# Redesigning a minibinder, side chain by side chain

The target is a MAE_28990/MAE_18760 family HEPN-like nuclease from Propionibacteriales.

Target sequence: MTSLTDDAFEEALTDDLGWRRMELVHLKKALADAAAKSTDSPASRGLSRAMVAMCYAHWEGYSKNGLEHYAKLVSRRKPRISEVSDGFVLEHVHRLMKRIASGDREARTSLAAAIRGDSDERIKVDKSLLADTKANLRYSVLAQLFERGCIPLDAFELKANLIDVLLCDRRNGVAHGRALFVPPDQSLELCTEVLGLMESMRDVLIGQVRSKRYLVSRDAAEQKSES

Starting binder sequence: GPPDLAEHSPEIVEAAKAFLDSDEDDDDFLDAFMARYGLEQYDGLRGRIENVLADMQHDALQAIERDGGTEEDFDAIAEAFVARSVEVVRAV

Computed backbone of the complex, before any changes:
């Protein structure tokens, strides 16, 4: 149960970011040292491509881990269907529909109750709901995951080129084993930008949990209670 | 018909309390619980026990938020889980 608190969630995301940051910072120093000797040596070219690959690996890995923790936390906090935002209601209904298709007769009663507004059930969502990064975490995939988890995308709306071109497309070239030249200064800058992306992801997910944005809008509820 | 869980109440209370004190996944706990007591074969029963487990998890979180979650709170919550599970199984 201690893993279900706001503080435990923040600690888990902060600890995960910490080791990823340390790995990237050490690789950044190694690349910078190599580039200071020569920007176009086997060491500089190799470390520059390794930086691109590692930046993408941490972007996808941190995002996937953070979204998994968020989905698990919401699912284990067990709010009622009547209390959660539409995105989680839809995923609960989707799960019921899959159970019906597989012959689960009790799921029919549950679905009818949910539609009538009579359900006292607590949400049940697929734990991988927010974690399917498609092994290619492009901006469009991120946007779909955020929409499903009722997560505001504002912090990333100006980051589509960074994510799609400078991370995803460049990683794809490196992953296919091509002798792609990535200038060391571009890989050093990419490292800084990816650290910023992961910090934004951490902050957005912590805000999501602390403000309970997976529940029915607090502004609407506060207006009704004040009238 | 299904086994009567009341015969195993003390063991189930302790298992529920251990689950609440752990980071164990609730689907893993539920799967093990169903298997241990031979409940897997009864149509719809897993879903009904899952609902009882969800209430226990929610009540434990509320106790933590209210007063930090005392030993007396968790004892009562685990006992309620067992009592509700007994009722659900007997209704099959």
């Amino acid at each position: 149960m201690t893993s279900l608190t706001d503080d435990a969630f923040e600690e888990a995301l902060t600890d995960d970011l910490g080791w990823r940051r340390m790995e990237l910072v050490h690789l950044k120093k190694a690349l910078a040292d190599a580039a200071a000797k020569s920007t176009d040596s086997p060491a500089s070219r190799g470390l520059s491509r390794a930086m691109v690959a590692m930046c993408y690996a941490h972007w996808e890995g941190y995002s996937k881990n953070g979204l998994e923790h968020y989905a698990k936390l919401v699912s284990r906090r067990k709010p009622r269907i009547s209390e959660v935002s539409d995105g989680f209601v839809l995923e609960h209904v989707h799960r019921l529909m899959k159970r019906i298709a597989s012959g689960d007769r009790e799921a029919r009663t549950s679905l009818a109750a949910a539609i009538r507004g009579d359900s006292d059930e607590r949400i049940k969502v697929d734990k991988s709901l927010l974690a399917d990064t498609k092994a290619n975490l492009r901006y469009s995939v991120l946007a779909q995951l955020f929409e499903r988890g009722c997560i505001p995308l504002d912090a990333f709306e100006l980051k589509a080129n960074l994510i799609d071109v400078l991370l995803c497309d460049r990683r794809n070239g490196v992953a296919h084993g091509r002798a792609l030249f990535v200038p060391p200064d571009q890989s050093l800058e990419l490292c800084t930008e990816v650290l910023g992306l992961m910090e934004s992801m951490r902050d957005v997910l912590i805000g999501q949990v602390r403000s309970k944005r997976y529940l029915v809008s607090r502004d609407a509820a506060e207006q009704k209670s004040e009238s | 018909g299904p086994p009567d869980l009341a015969e195993h109440s003390p063991e189930i209370v302790e298992a529920a309390k251990a689950f609440l004190d752990s980071d164990e996944d609730d689907d893993d706990f539920l799967d093990a619980f169903m298997a241990r007591y031979g409940l897997e074969q009864y149509d719809g029963l897993r879903g009904r026990i899952e609902n009882v487990l969800a209430d226990m998890q929610h009540d434990a979180l509320q106790a933590i938020e209210r007063d930090g979650g005392t030993e007396e709170d968790f004892d009562a919550i685990a006992e309620a889980f067992v009592a509700r599970s007994v009722e659900v199984v007997r209704a099959v």

Every structure and binding outcome here is a computed prediction, with no laboratory measurement behind it.

## Design 1: D21->E and N51->K

Binder D21, in helix 1, has no consistent partner, while N51, in helix 3, only grazes target E121. Together, D21->E and N51->K are expected to help, and this design becomes the current lead.

The new E21 brushes target M1, and K51 rests against target E121 in a salt bridge. That charge pair is a plausible source of the gain, but neither substitution is tested alone.

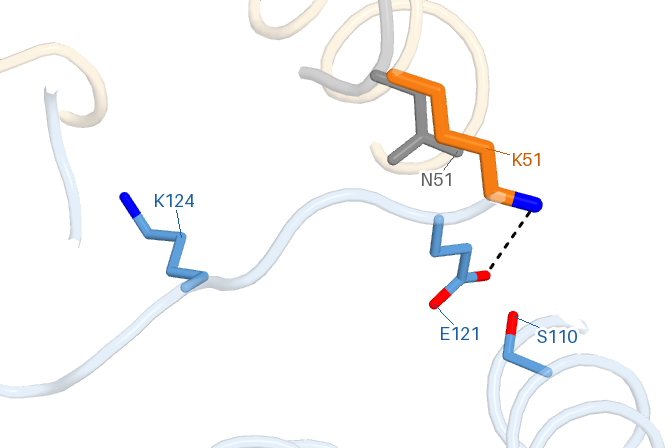
N51->K with target S110, E121 and K124, showing the old side chain in gray, the new one in orange and target residues in blue. In every panel, a dashed line is a polar contact in that particular model; the discussion ignores those that don't recur across predictions.

## Design 2: A54->S

In binder helix 3, A54 sits against target K78 and R122. Adding a hydroxyl with A54->S is predicted to be deleterious, so alanine stays.

Serine keeps the same neighbors. Lysine and arginine have hydrocarbon stems beneath their charged tips, and a hydroxyl tucked against them may lose water without gaining a hydrogen bond.

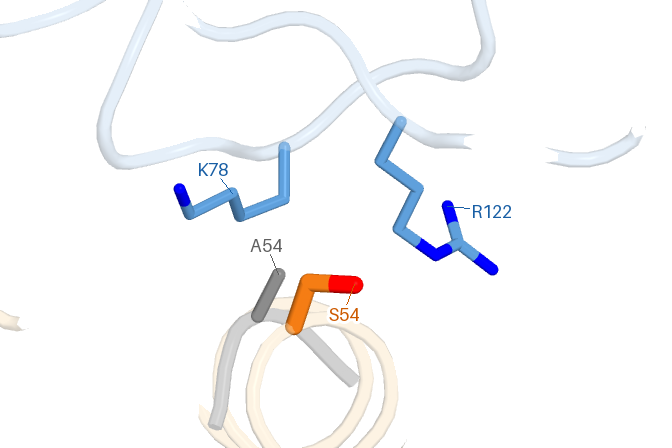
A54->S beside target K78 and R122.

## Design 3: L20->K

L20, in binder helix 1, leans on target M1, and their backbones share a hydrogen bond. L20->K is expected to hurt and is dropped.

Lysine hardly reaches M1. Binder K51 gains a salt bridge to target D120, but binder D23, D26 and R48 lose their links to target S3, K124 and E106, respectively. A charged side chain probably suits the nonpolar methionine less well than leucine does.

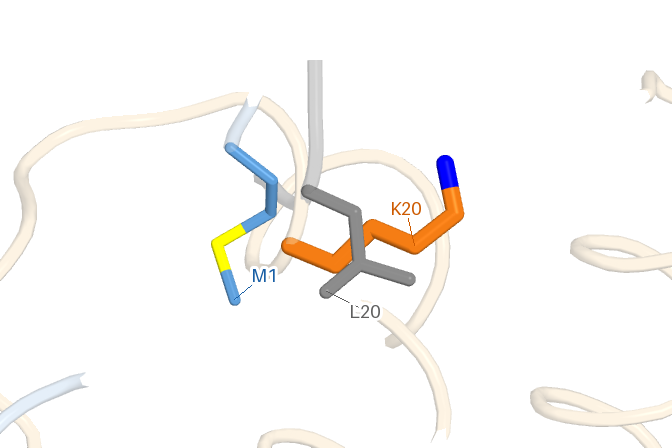
L20->K near target M1.

## Design 4: D55->W

D55->W replaces a binder helix 3 aspartate that forms a salt bridge with target R122. The substitution is predicted to be deleterious, leaving the current lead in place.

Tryptophan lies against target R80 and R122. Elsewhere, binder K51 pairs with target E106, and binder A60 leaves target M1. The ring's added surface apparently cannot repay the lost charge pair.

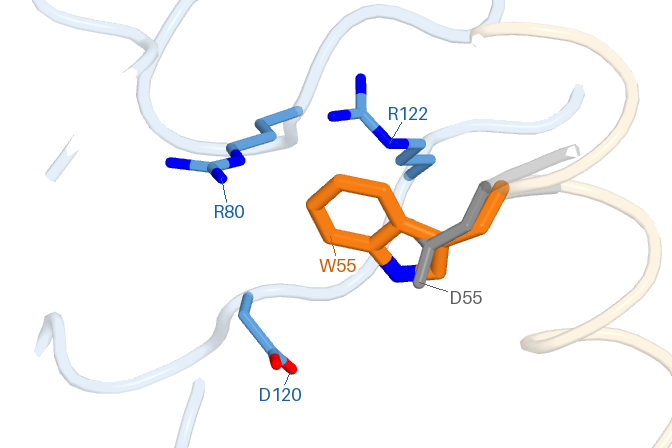
D55->W with target R80, D120 and R122.

## Design 5: A54->E

A54->E puts an acid where the binder's alanine meets target K78 and R122, both positively charged. It is expected to hurt, and alanine is retained.

Glutamate touches both residues without forming a salt bridge, and binder D26 loses its bridge to target K124. Taken with serine, this suggests a snug spot for a small nonpolar group, despite the surrounding charges.

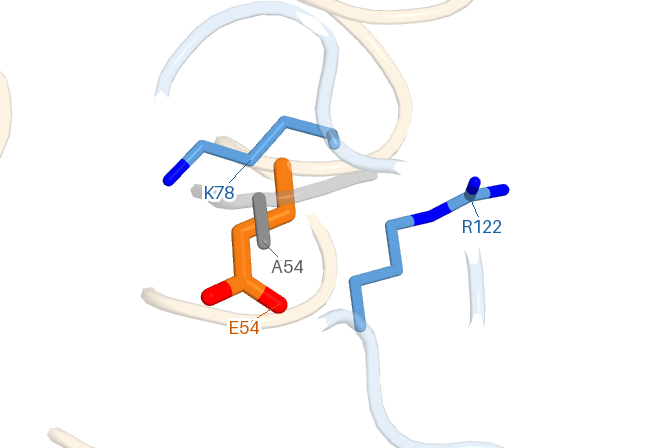
A54->E beside target K78 and R122.

## Design 6: Q57->M

Binder Q57, also in helix 3, rests on target K78. Q57->M is predicted to be beneficial and joins the current lead.

Methionine contacts target R76 as well as K78. In a binder loop, the backbone of S22 gains a hydrogen bond to that of target M1, and the backbone of E24 bonds to target R76. A flexible nonpolar chain likely fits the stems of these basic residues better than a polar amide.

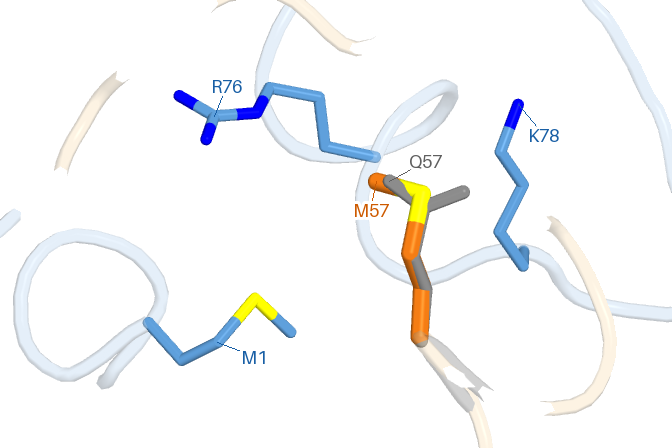
Q57->M with target M1, R76 and K78.

## Design 7: D55->E and E65->A

In binder helix 3, D55->E lengthens the acid paired with target R122, and E65->A removes the acid paired with target K212. The combination is predicted to be strongly deleterious, so neither is kept.

No reliable bound arrangement emerges, leaving no new contacts to read. Disturbed salt bridges could be responsible, but the blame cannot be assigned to either substitution.

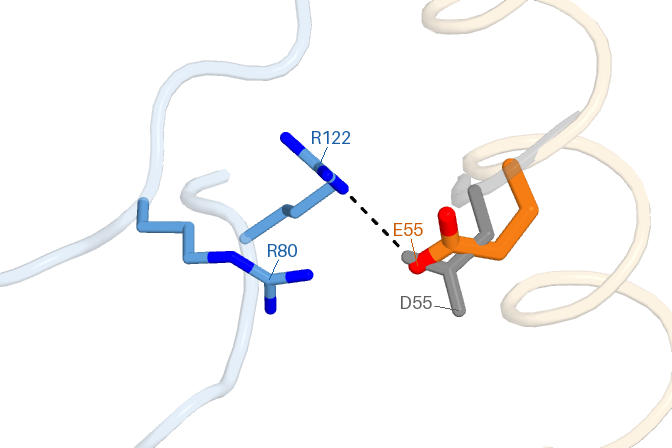
D55->E with target R80 and R122.

## Design 8: G44->K

G44 lies in a binder loop, in faint contact with target E106. G44->K is expected to hurt badly, and the current lead stands.

The complex cannot be modelled with confidence, so contacts offer no explanation. Although lysine could in principle pair with the target's glutamate, the loop may need glycine's small size or unusual backbone angles.

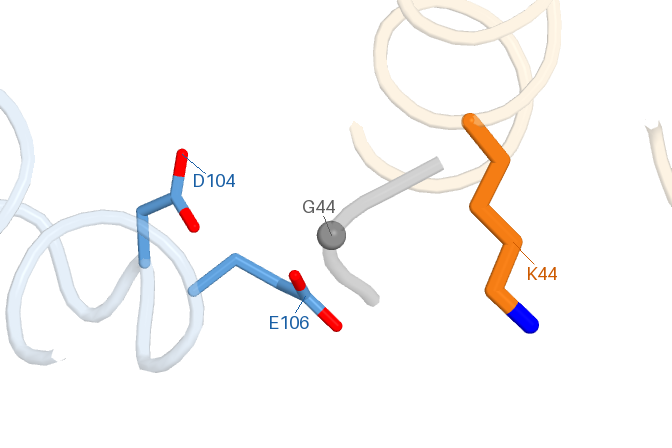
G44->K laid onto the earlier design's pose, with target D104 and E106.

## Design 9: G47->W

G47->W adds a bulky ring at a binder helix 3 position with no persistent target contact. The change is predicted to be neutral and is not carried forward.

Tryptophan settles against target R99. Aromatic rings often pair well with arginine, but here the benefit may only offset the cost of accommodating the ring.

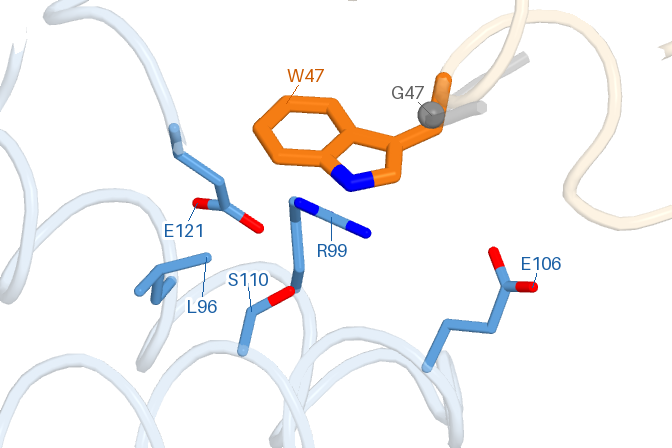
G47->W among target L96, R99, E106, S110 and E121.

## Design 10: A60->G

Binder A60, in helix 3, touches target M1, and A60->G removes its methyl group. This is expected to help greatly, making the design the current lead.

Glycine has no lasting target contact, but the binder shifts position. Its L20 and S22 lose their hold on target M1, while the backbones of its F19 and S22 gain hydrogen bonds to target R76, which F19 also nestles against. Losing the methyl may let the binder trade a grip on the target's chain end for a better seat around R76.

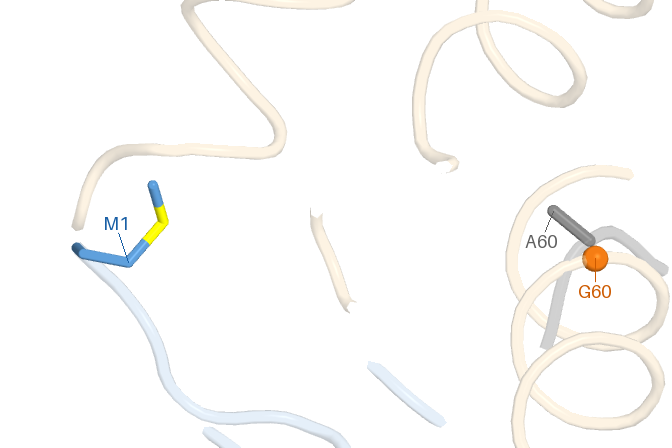
A60->G near target M1.

## Design 11: L61->F

L61, in binder helix 3, fits against target L4, R76 and R77. Enlarging it with L61->F is predicted to be deleterious, so leucine remains.

Phenylalanine keeps L4 and R76 but loses R77. Binder E65 gains a salt bridge to target K212 while giving up target T5 and D6, including a hydrogen bond to the D6 backbone. The flat, rigid ring may match this site less well than branched leucine.

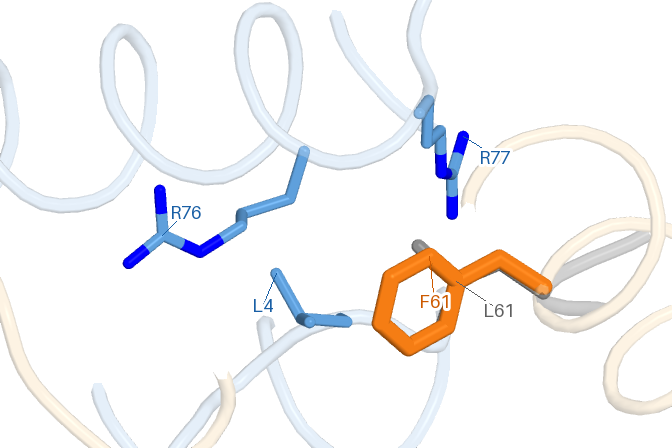
L61->F with target L4, R76 and R77.

## Design 12: D25->R

Binder loop residue D25 forms a salt bridge with target R95 but also sits near the like charge of target D126. Reversing its charge with D25->R is expected to hurt, and the aspartate stays.

Arginine pairs with D126 instead of R95. The original bridge may be worth more, and a positive charge is probably unwelcome on this largely basic surface.

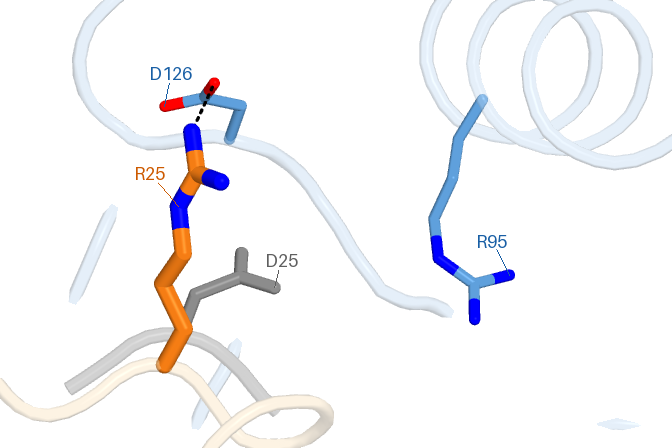
D25->R with target R95 and D126.

## Design 13: H58->E

H58, in binder helix 3, lies against target K78 and R122. H58->E is predicted to be highly deleterious and is discarded.

Glutamate forms a salt bridge with R122, but histidine's packing disappears and the binder moves. Its I64 reaches target M1, while its F19 loses the hydrogen bond to target R76, D25 the bridge to target R95, and D26 its packing against target K124. The ring seems to hold the binder in a position that supports these other contacts.

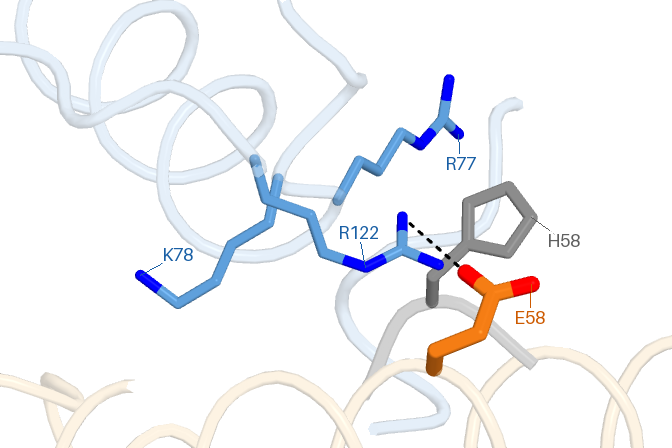
H58->E with target R77, K78 and R122.

## Design 14: E50->Y

Binder E50, in helix 3, makes a salt bridge with target K124. E50->Y is expected to hurt, so the current lead is unchanged.

Tyrosine rests on K124 and hydrogen-bonds to target K78 and the backbone of target I123. Meanwhile, binder D26 and D27 lose their packing against target K124 and R99, respectively. The new bonds apparently fail to make up for the missing charge and looser fit.

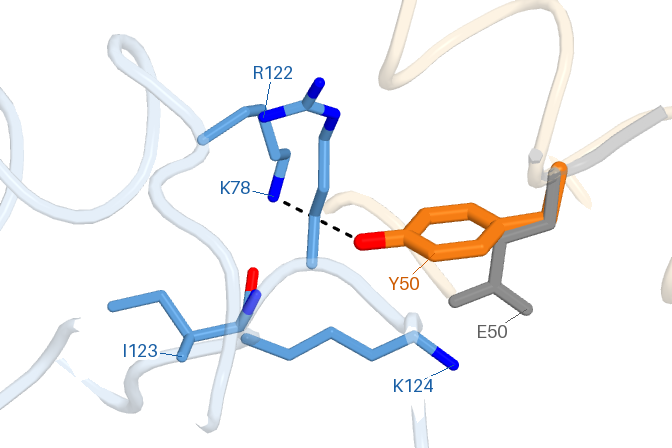
E50->Y with target K78, R122, I123 and K124.

## Design 15: A54->V and L61->M

A54->V enlarges the binder residue touching target K78 and R122, while L61->M reshapes the one touching target L4, R76 and R77. The pair is predicted to be severely deleterious, and neither is adopted.

Both positions keep their partners. Binder I64 gains contact with target L4, and binder E65 bridges to target K212. However, binder F19 and D26 stop packing against target R76 and K124, respectively, and binder E24 loses its backbone hydrogen bond to R76. Crowding by valine would fit the earlier results at position 54, but methionine may also contribute.

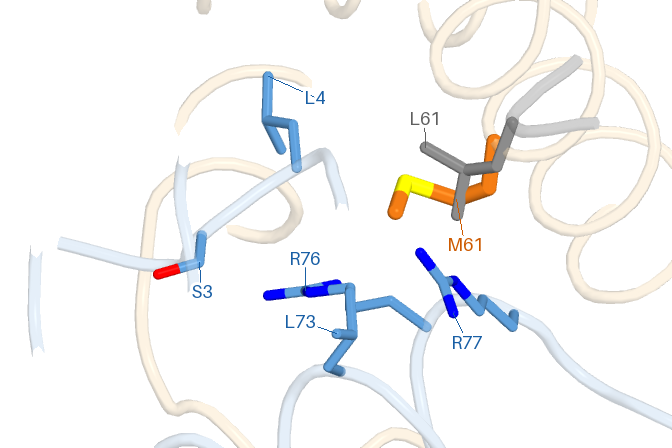
L61->M with target S3, L4, L73, R76 and R77.

## What this target wants

Design 10 is the best overall, carrying D21->E, N51->K, Q57->M and A60->G. It is predicted to be far better than the start, with a confidently modelled interface.

Final sequence: GPPDLAEHSPEIVEAAKAFLESDEDDDDFLDAFMARYGLEQYDGLRGRIEKVLADMMHDGLQAIERDGGTEEDFDAIAEAFVARSVEVVRAV

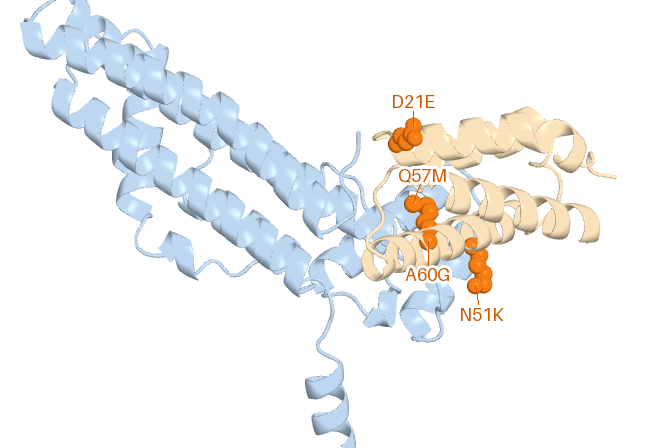
The final complex, with the target in pale blue, the binder in pale orange and side chains that differ from the start as orange spheres.

The predictions favor an acidic binder face against the target's lysines and arginines. Binder D23, D25, D26, D27 and D31 form salt bridges across target K72, R76, K78, R95, R99, K124 and K127, while binder E50 and D55 pair with target K124 and R122, respectively.

Along the middle of binder helix 3, they favor close packing: small alanine at 54, flexible methionine at 57, histidine's ring at 58 and branched leucine at 61, together covering target L4, R76, R77, K78 and R122. Glycine is preferred at binder position 44, whose backbone bonds to target E106, and at 60, where it seems to let binder F19 and S22 reach target R76.

The predictions argue against polar or larger residues at binder position 54, lysine at 44 or 20, arginine at 25, phenylalanine at 61, and aromatic rings in place of the acids at 50 and 55. Even on this positive surface, they disfavor acids at 54 and 58, where fit appears to matter more than charge.